The starting design is a 117-residue nanobody (VHH) that sits against a surface of helices and strands on its target, an ABM domain-containing protein. Every structure and outcome here is computed rather than measured, with effects on binding inferred from the interfaces of predicted complexes.

Target sequence: MSVMVIACYRPKPGKDAELLALMKTHLPTLRAEGLVGEGPALCGRAGDGTFVEVFAWKSQEAIDAAHENPAVQEMWGAYAEVCDYVTIGDLAEAKQMFSPFTPVDLS

Starting design: EVQLVESGGGLVQPGRSLTLSCAASGFTFDDLYMGWYRQAPGKQRELVAAIRGGSTTYADSVKGRFTISRDNAKNSIYLQMNSLRPEDTALYYCAASESRYGPMRYWGQGTQVTVSS

A model of the two together, with the target as the first chain:
């Protein structure tokens, strides 16, 4: 069964451009490894500068496989150098009934 | 604050066994996704084994030789490493997250395992 997730990436100081460049490769990498479907991610930016990406894992097995996948682990290793992972609940926008984010074009 | 402390690393001869331990603190969640990763010099960090609830996952290179286990009363996971090979030489990290749906969020300092004749 597919699983939709909200991933929140808070860039480290001075790393906004590097994080954005990595984010442009995120779904293409996961798709090339067969872990997500064909749909695009939705991406936005919170007022505090955190990037928000909504996408769906293909299945529970795909999530498990991602943790073993060398290409995915390399990519996530690069993310760890440029951002901190935070939760949607850490964002002020999450308290609004329609959480507003400024759109970010990953294409 | 979440803390992960590894122990049990050392120098061992090929074919021998070693047990790694990782104690977790600062979590309020019952069912952490936890695992062991390793990084050899000049190589990318790779998953060795992971555990959540009763489910376990192993890298192909260690299946049949390594066993991950969990003791919930001690908030600890273990890695039993049997039939060790020189290729298993690496810095072994404990990792954890509240969620399996993305990368591991918390990391220990690592414990060195060296397999040498």
């Amino acid at each position: 069964m597919s699983v939709m997730v909200i991933a929140c990436y808070r860039p480290k100081p001075g790393k906004d451009a590097e994080l954005l460049a990595l984010m442009k490769t995120h779904l293409p990498t996961l798709r090339a490894e067969g872990l997500v479907g064909e749909g695009p991610a939705l991406c936005g930016r919170a007022g505090d500068g955190t990037f928000v990406e909504v996408f769906a894992w293909k299945s529970q097995e795909a999530i498990d496989a991602a943790h073993e996948n060398p290409a995915v682990q390399e990519m996530w290793g690069a993310y760890a150098e440029v951002c901190d992972y935070v939760t949607i609940g850490d964002l002020a926008e999450a308290k609004q009934m329609f959480s507003p984010f400024t759109p970010v074009d990953l294409s | 604050e979440v803390q992960l402390v590894e122990s049990g690393g050392g120098l061992v001869q090929p074919g021998r066994s070693l047990t790694l331990s990782c104690a977790a603190s600062g979590f309020t969640f019952d069912d952490l996704y936890m695992g062991w990763y390793r990084q050899a010099p000049g190589k990318q960090r790779e998953l060795v084994a992971a555990i959540r609830g009763g489910s376990t996952t192993y890298a192909d290179s260690v299946k049949g030789r390594f066993t991950i286990s969990r003791d919930n009363a001690k908030n600890s996971i273990y890695l039993q490493m049997n039939s060790l090979r020189p290729e298993d030489t690496a810095l072994y990290y404990c990792a954890a997250s509240e969620s399996r749906y993305g990368p591991m969020r918390y990391w220990g300092q690592g414990t060195q395992v060296t397999v040498s004749s």

Numbering runs sequentially along each chain, not by an antibody scheme. The binder's CDR3 makes most of the contact. Its Arg100 forms a salt bridge with target Asp64, and both Arg100 and Gly102 make backbone hydrogen bonds to target His67. Binder Tyr101 rests on target Val3, Val5 and Ile63, with a backbone hydrogen bond to Trp57, while binder Pro103 lies against target Trp76 and Tyr85. In CDR1, Tyr33 touches target His67. In the framework, Gln44 meets target Glu74, Leu47 meets target His67 and Glu68, and Asp60 sits near the like charge of that glutamate. All swaps are in the binder, and each variant is built on and compared with the incumbent, the best design so far.

Tyr101→Trp/Arg105→Val replaces the tyrosine on the target's Val3, Val5 and Ile63 patch and an arginine that only grazes target Tyr85 and its neighbors. Predicted affinity increases, and this variant becomes the incumbent. Trp101 contacts target Val3, Gln60 and Ile63 and keeps the backbone bond to Trp57, while Val105 settles on target Tyr85. Binder Tyr33 gains hydrogen bonds and packing with target Asp64, although binder Gln44 loses target Glu74, and Leu47 and Arg100 lose target His67. A larger ring and a compact nonpolar side chain plausibly suit these hydrophobic spots, but their contributions cannot be separated.

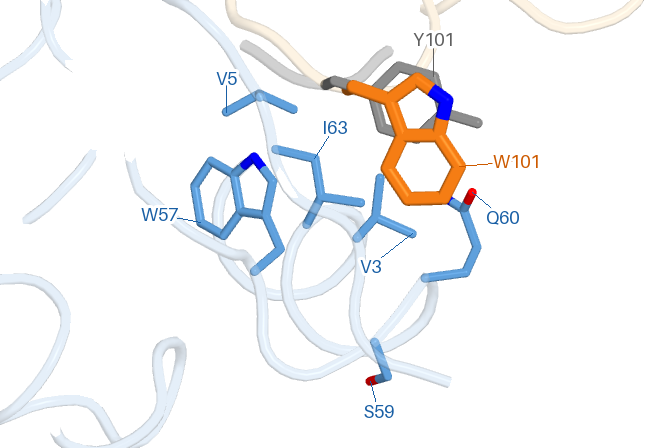
Tyr101→Trp, with the old side chain in gray, the new one in orange, and target Val3, Val5, Trp57, Ser59, Gln60 and Ile63 in blue. Here and below, any dashes link polar atoms that lie close in one sampled model; the text counts only contacts that most of the models share.

Thr57→His/Gly102→Lys changes a CDR2 threonine hydrogen-bonded to target Glu68 and the glycine whose backbone bonds to target His67. The calculation strongly disfavors the pair and yields no reliable pose. A lysine may not fit where the loop runs so close to the target's helix, though the histidine could also contribute.

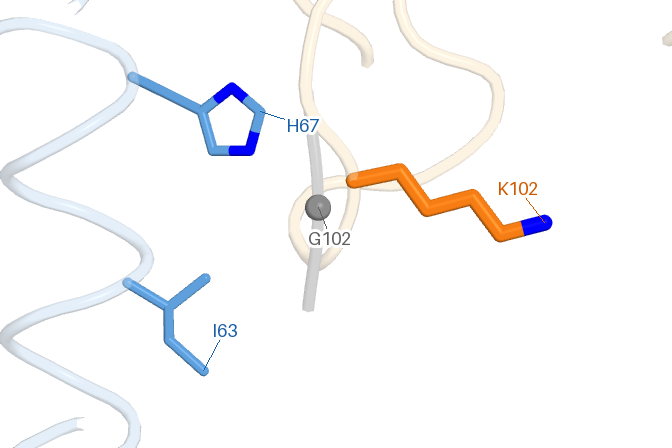
Gly102→Lys beside target Ile63 and His67.

In Tyr33→Arg/Gly102→Asp/Met104→Gln, the outgoing tyrosine bonds to target Asp64 and leans on His67, which the glycine bonds to and the methionine merely brushes. Predicted affinity decreases sharply, and the binder cannot be placed with confidence. Arginine could in principle pair with Asp64, but losing the ring or crowding the loop may outweigh that.

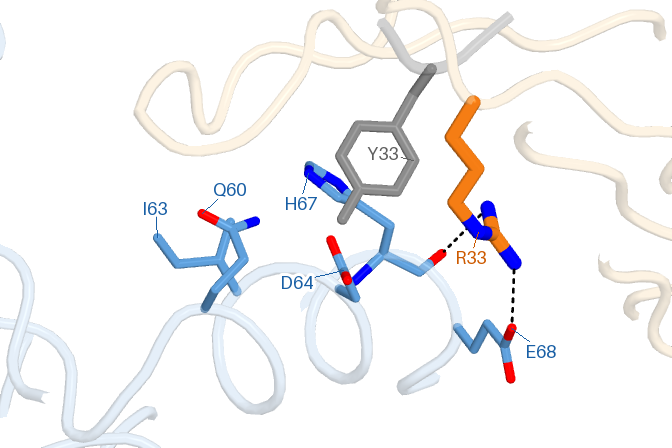
Tyr33→Arg with target Gln60, Ile63, Asp64, His67 and Glu68.

Arg100→Phe/Pro103→Val alters an arginine that now hydrogen-bonds to target Gln60 and the proline against target Trp76 and Tyr85. This is computed to be highly unfavorable, with no trustworthy complex. Phenylalanine has no side-chain hydrogen-bond donor and valine lacks proline's backbone constraint, so either could unsettle CDR3.

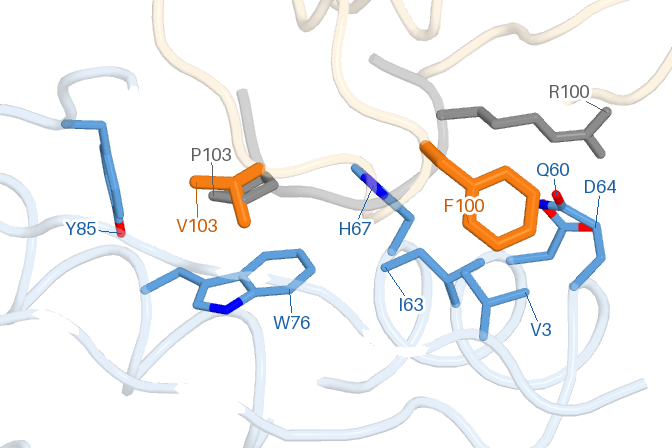
Arg100→Phe/Pro103→Val laid onto the incumbent's pose, near target Gln60, Asp64, Trp76 and Tyr85.

Tyr33→Arg/Trp101→Tyr exchanges the ring on target Asp64 and His67 and returns the residue on target Val3, Gln60 and Ile63 to tyrosine. Predicted affinity decreases. Arg33 touches His67 but makes no salt bridge with Asp64, Tyr101 resumes its original contacts, and framework Tyr37 loses a hydrogen bond to target Gln73. The lost bonds and smaller ring are likely causes. A positive charge placed near an acid does not necessarily pair with it.

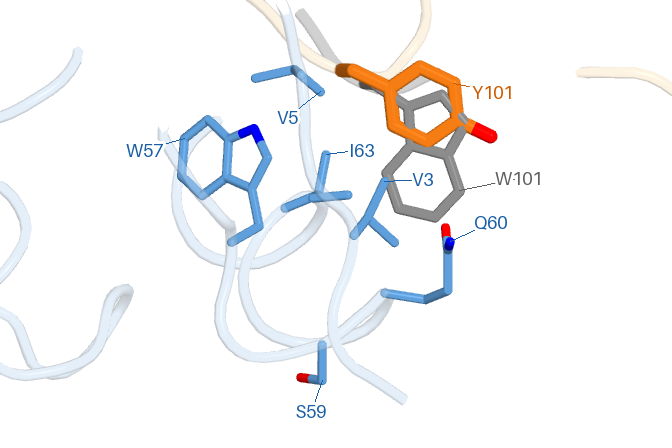
Trp101→Tyr among target Val3, Val5, Trp57, Gln60 and Ile63.

Tyr33→Thr/Arg52→Tyr/Trp101→Leu involves the tyrosine hydrogen-bonded to target Asp64, a CDR2 arginine salt-bridged to the same acid, and the tryptophan on the hydrophobic patch. The variant is heavily disfavored by the calculation, and its placement is uncertain. It probably weakens the polar and nonpolar anchors together.

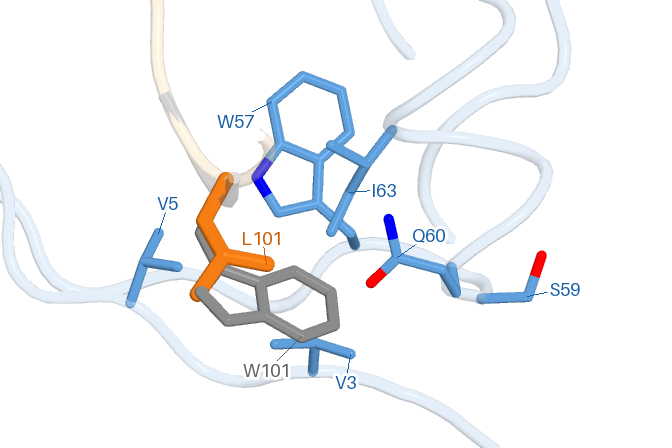
Trp101→Leu with target Val3, Val5, Trp57, Gln60 and Ile63.

Tyr33→Arg/Arg52→Ser changes the same partners of target Asp64 while leaving CDR3 alone. Predicted affinity drops steeply, and no dependable pose emerges. This suggests that an intact CDR3 is not enough, and that an arginine at position 33 cannot stand in for the original pair.

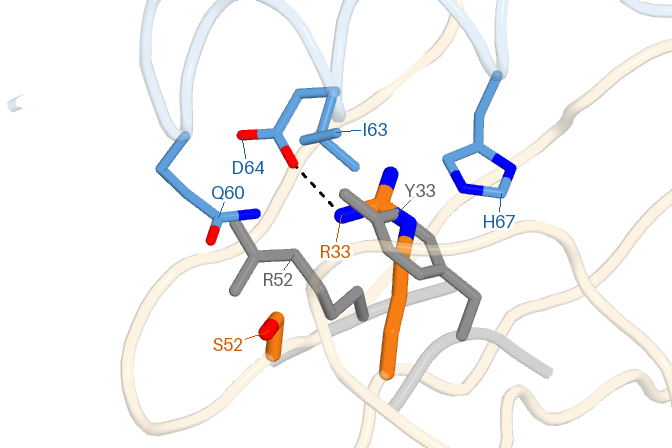
Tyr33→Arg/Arg52→Ser near target Gln60, Ile63, Asp64 and His67.

Arg100→Tyr/Pro103→Arg replaces the arginine on target Gln60 and the proline on target Trp76 and Tyr85. The computed effect is very unfavorable, leaving the binding mode unresolved. A long, charged side chain seems a poor substitute for a compact ring at this aromatic site, and tyrosine may not reproduce the bond to Gln60.

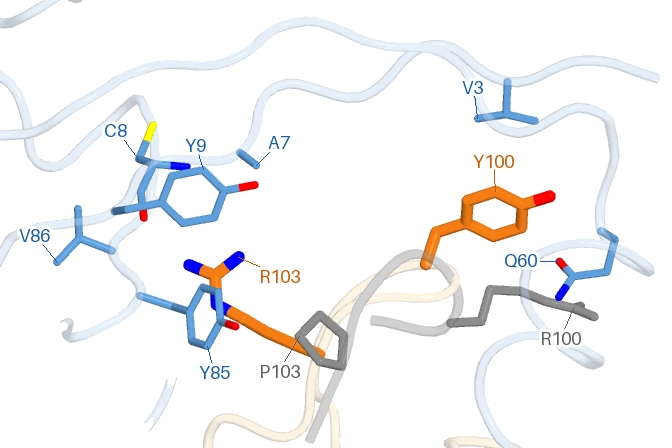
Arg100→Tyr/Pro103→Arg superimposed on the incumbent's pose, with target Val3, Tyr9, Gln60 and Tyr85.

Trp101→Leu/Pro103→Thr/Val105→Leu spans the nonpolar face of CDR3, which covers target Val3, Ile63, Trp76 and Tyr85. A large decrease in predicted affinity follows, without a credible pose. Since both leucines remain hydrophobic, the result may reflect a need for particular shapes, or for proline's stiffness.

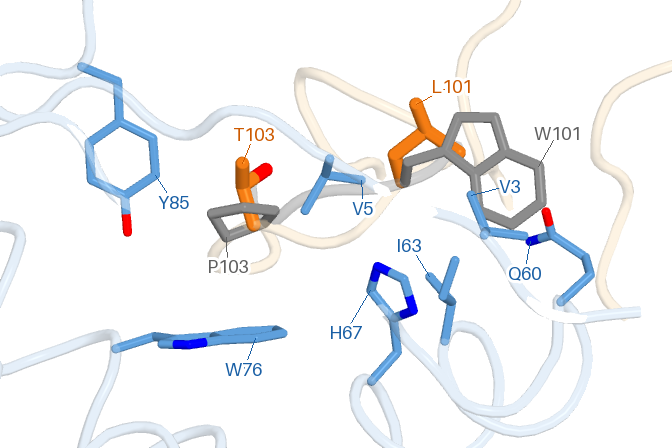
Trp101→Leu/Pro103→Thr beside target Val3, Val5, Ile63, Trp76 and Tyr85.

With Arg100→Met/Trp101→Glu, both outgoing residues touch target Gln60, and the tryptophan also covers Val3 and Ile63. The calculation disfavors this by a wide margin and gives no firm placement. Burying a carboxylate on a hydrophobic patch would be costly, and methionine gives up arginine's polar tip.

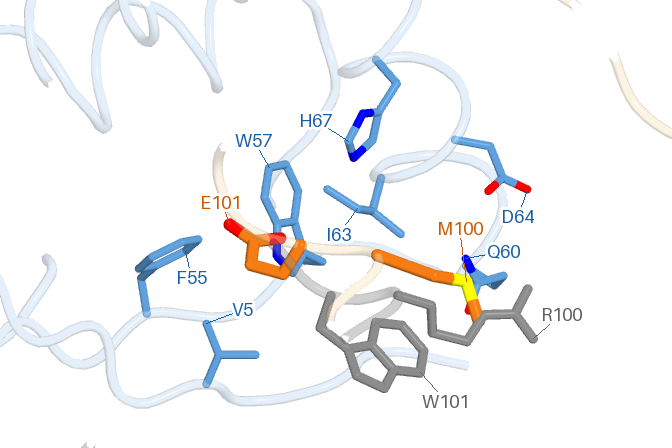
Arg100→Met/Trp101→Glu laid onto the incumbent's pose, near target Val5, Trp57, Gln60 and Ile63.

Thr28→Asp/Asp30→Ser/Thr57→Ile changes two CDR1 residues with no persistent target contact, plus the threonine bonded to target Glu68. The combination is computed to be favorable and becomes the incumbent. Ile57 rests against Glu68 without the hydrogen bond, so that bond appears dispensable. Binder Tyr37 gains packing with target Gln73, as does binder Trp101 with target Trp57. A subtle reseating may explain the gain, but no single swap can be credited.

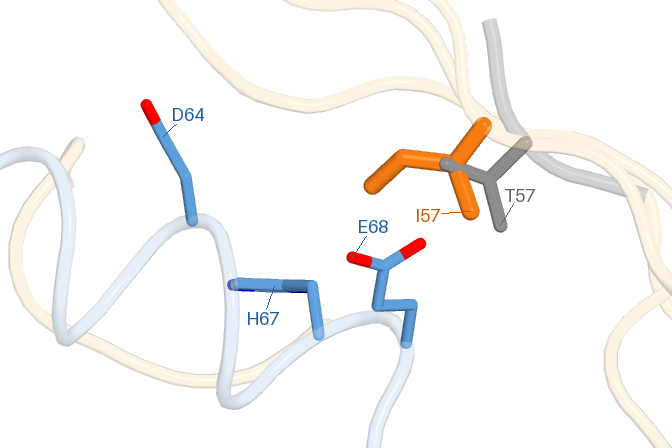
Thr57→Ile with target Asp64, His67 and Glu68.

Arg52→Lys/Arg100→Tyr/Gly102→Arg alters the salt bridge to target Asp64 and the residues with backbone bonds to target Gln60 and His67. Predicted affinity decreases greatly, and the complex is too uncertain to read contacts from. Although lysine keeps the charge, its geometry differs, and a bulky residue at position 102 may again crowd the helix.

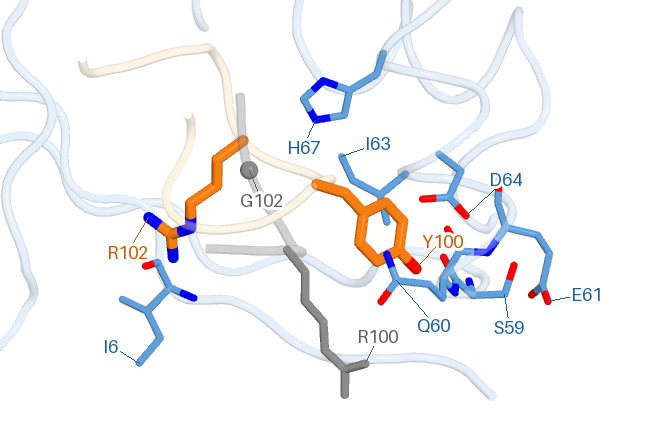
Arg100→Tyr/Gly102→Arg overlaid on the incumbent's pose, with target Gln60, Ile63, Asp64 and His67.

Arg52→Tyr/Trp101→Ala replaces the arginine on target Gln60 and Asp64 and the tryptophan that now spans target Val3, Val5, Trp57, Gln60 and Ile63. The pair is computed to be strongly unfavorable. Tyr52 finds no lasting partner, and Ala101 keeps only the backbone bond to target Trp57. The pose shifts: framework Gln44 and Leu47 pick up contacts around target His67, Glu68 and Pro70, while binder Tyr33 and Tyr37 lose hydrogen bonds to target Asp64 and Gln73. The new framework contacts apparently cannot make up for the missing ring and salt bridge.

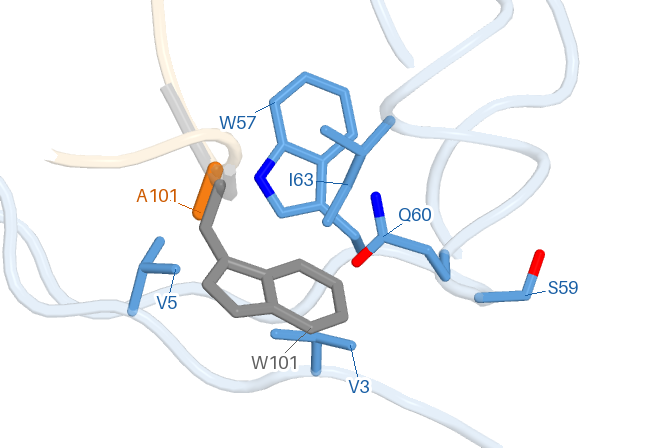
Trp101→Ala among target Val3, Val5, Trp57, Gln60 and Ile63.

Ile57→Arg/Trp101→Leu changes the isoleucine against target Glu68 and the same tryptophan. Predicted affinity falls far below the incumbent's, with no well-defined pose. Any attraction between arginine and Glu68 seems insufficient, and leucine probably covers too little of the patch, although it is never tried alone.

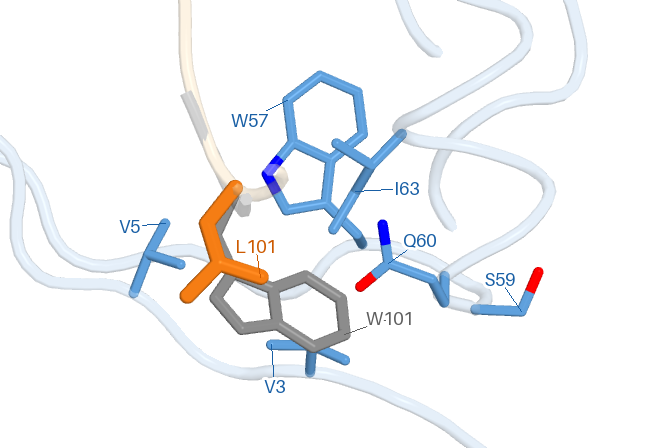
Trp101→Leu beside target Val3, Val5, Trp57, Ser59 and Ile63.

Ile57→Pro/Tyr58→Lys swaps adjacent CDR2 residues, the first touching target Glu68 and the second lacking a regular partner. The calculation favors this variant, which takes over as the incumbent. Neither new residue holds a steady contact with the target, but binder Tyr33 gains packing against target Ile63. The contacts do not readily explain the result; an effect on loop shape or overall charge is possible.

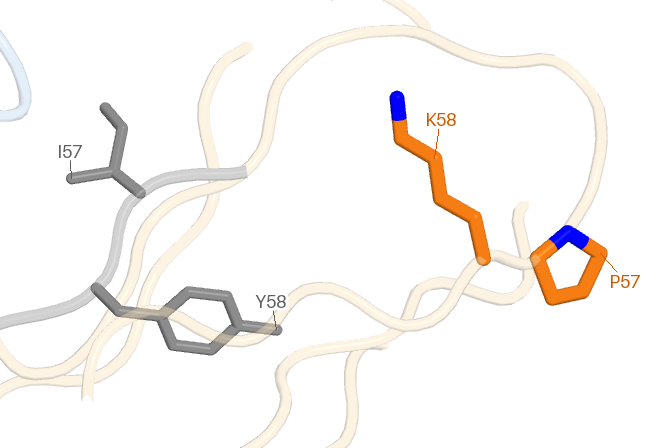
Ile57→Pro/Tyr58→Lys, with the old binder laid onto the new pose and no target residue near enough to draw.

Pro103→Met/Val105→Phe replaces the proline on target Trp76 and Tyr85 and the valine on that same tyrosine. The change is computed to be very unfavorable, and no convincing pose is found. Both new residues are hydrophobic, so excess bulk or lost loop rigidity is the likelier problem.

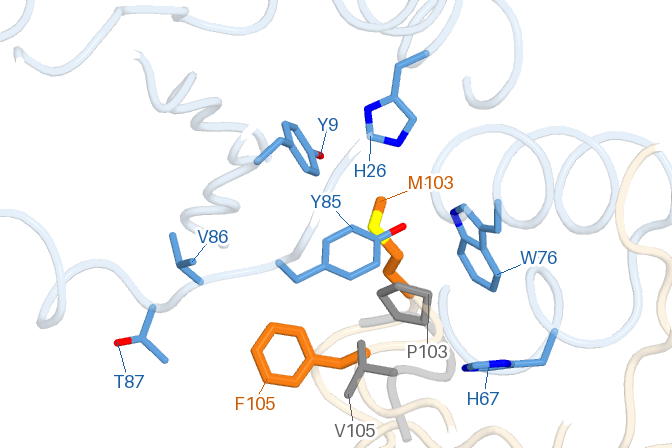
Pro103→Met/Val105→Phe near target Tyr9, His67, Trp76 and Tyr85.

Arg100→Gln/Pro103→Ile exchanges the arginine that bonds to and lies along target Gln60, together with the proline on the target's aromatic pair. Predicted affinity decreases sharply, leaving the pose in doubt. Keeping one position polar and the other nonpolar is apparently not enough, perhaps because reach and backbone shape also matter.

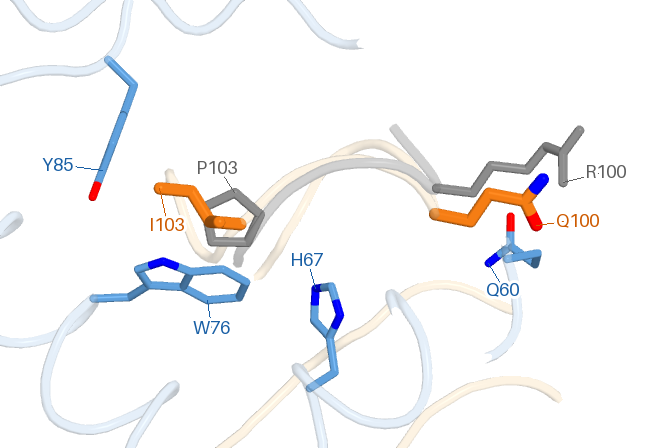
Arg100→Gln/Pro103→Ile with target Gln60, His67, Trp76 and Tyr85.

Tyr33→Val/Pro103→Ile changes that proline and the tyrosine that now contacts target Gln60, Ile63, Asp64 and His67. It is strongly disfavored by the calculation, with no reliable placement. Valine cannot supply the tyrosine's hydroxyl or broad face, and isoleucine may distort CDR3.

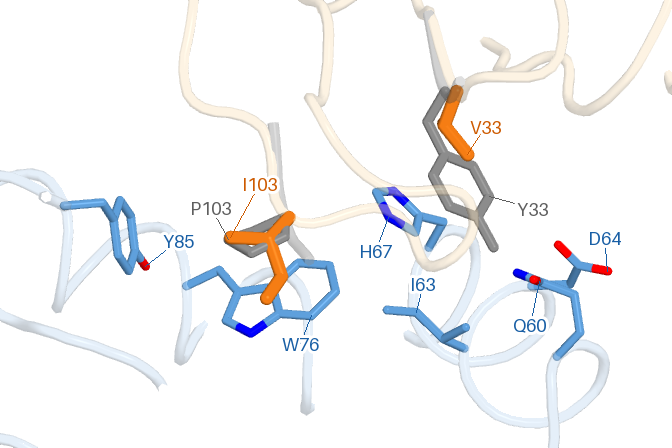
Tyr33→Val/Pro103→Ile laid onto the incumbent's pose, with target Gln60, Asp64, His67, Trp76 and Tyr85.

The best design overall carries Thr28→Asp/Asp30→Ser/Thr57→Pro/Tyr58→Lys/Tyr101→Trp/Arg105→Val. Its predicted affinity is far above that of the start, and its interface is modelled with confidence.

Final design: EVQLVESGGGLVQPGRSLTLSCAASGFDFSDLYMGWYRQAPGKQRELVAAIRGGSTPKADSVKGRFTISRDNAKNSIYLQMNSLRPEDTALYYCAASESRWGPMVYWGQGTQVTVSS

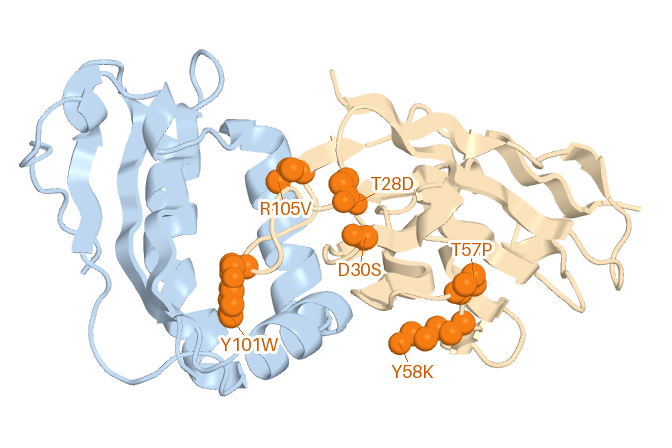
The whole final complex, with the target in pale blue, the binder in pale orange and side chains that differ from the start as orange spheres.

Against this target, the predictions favor a CDR3 that fits two nonpolar sites. Binder position 101 does best with a large aromatic, tryptophan, spread over target Val3, Val5, Trp57 and Ile63. Compact Pro103 suits target Trp76 and Tyr85, with Val105 alongside on Tyr85. Between these sites, binder Gly102 and Met104 meet target His67.

Along the target's helical surface, the predictions favor polar partners: binder Tyr33 and Arg52 on target Asp64, and binder Arg100 on target Gln60, with framework Tyr37 and Leu47 against target Gln73. Peripheral binder positions 28, 30, 57 and 58 have room for change.

The calculation disfavors every variant that shrinks Trp101, adds a side chain at Gly102, or replaces Tyr33, Arg52, Arg100 or Pro103. Those swaps all come in combinations, so their individual costs are uncertain, but the predictions favor keeping this core intact and varying its edges.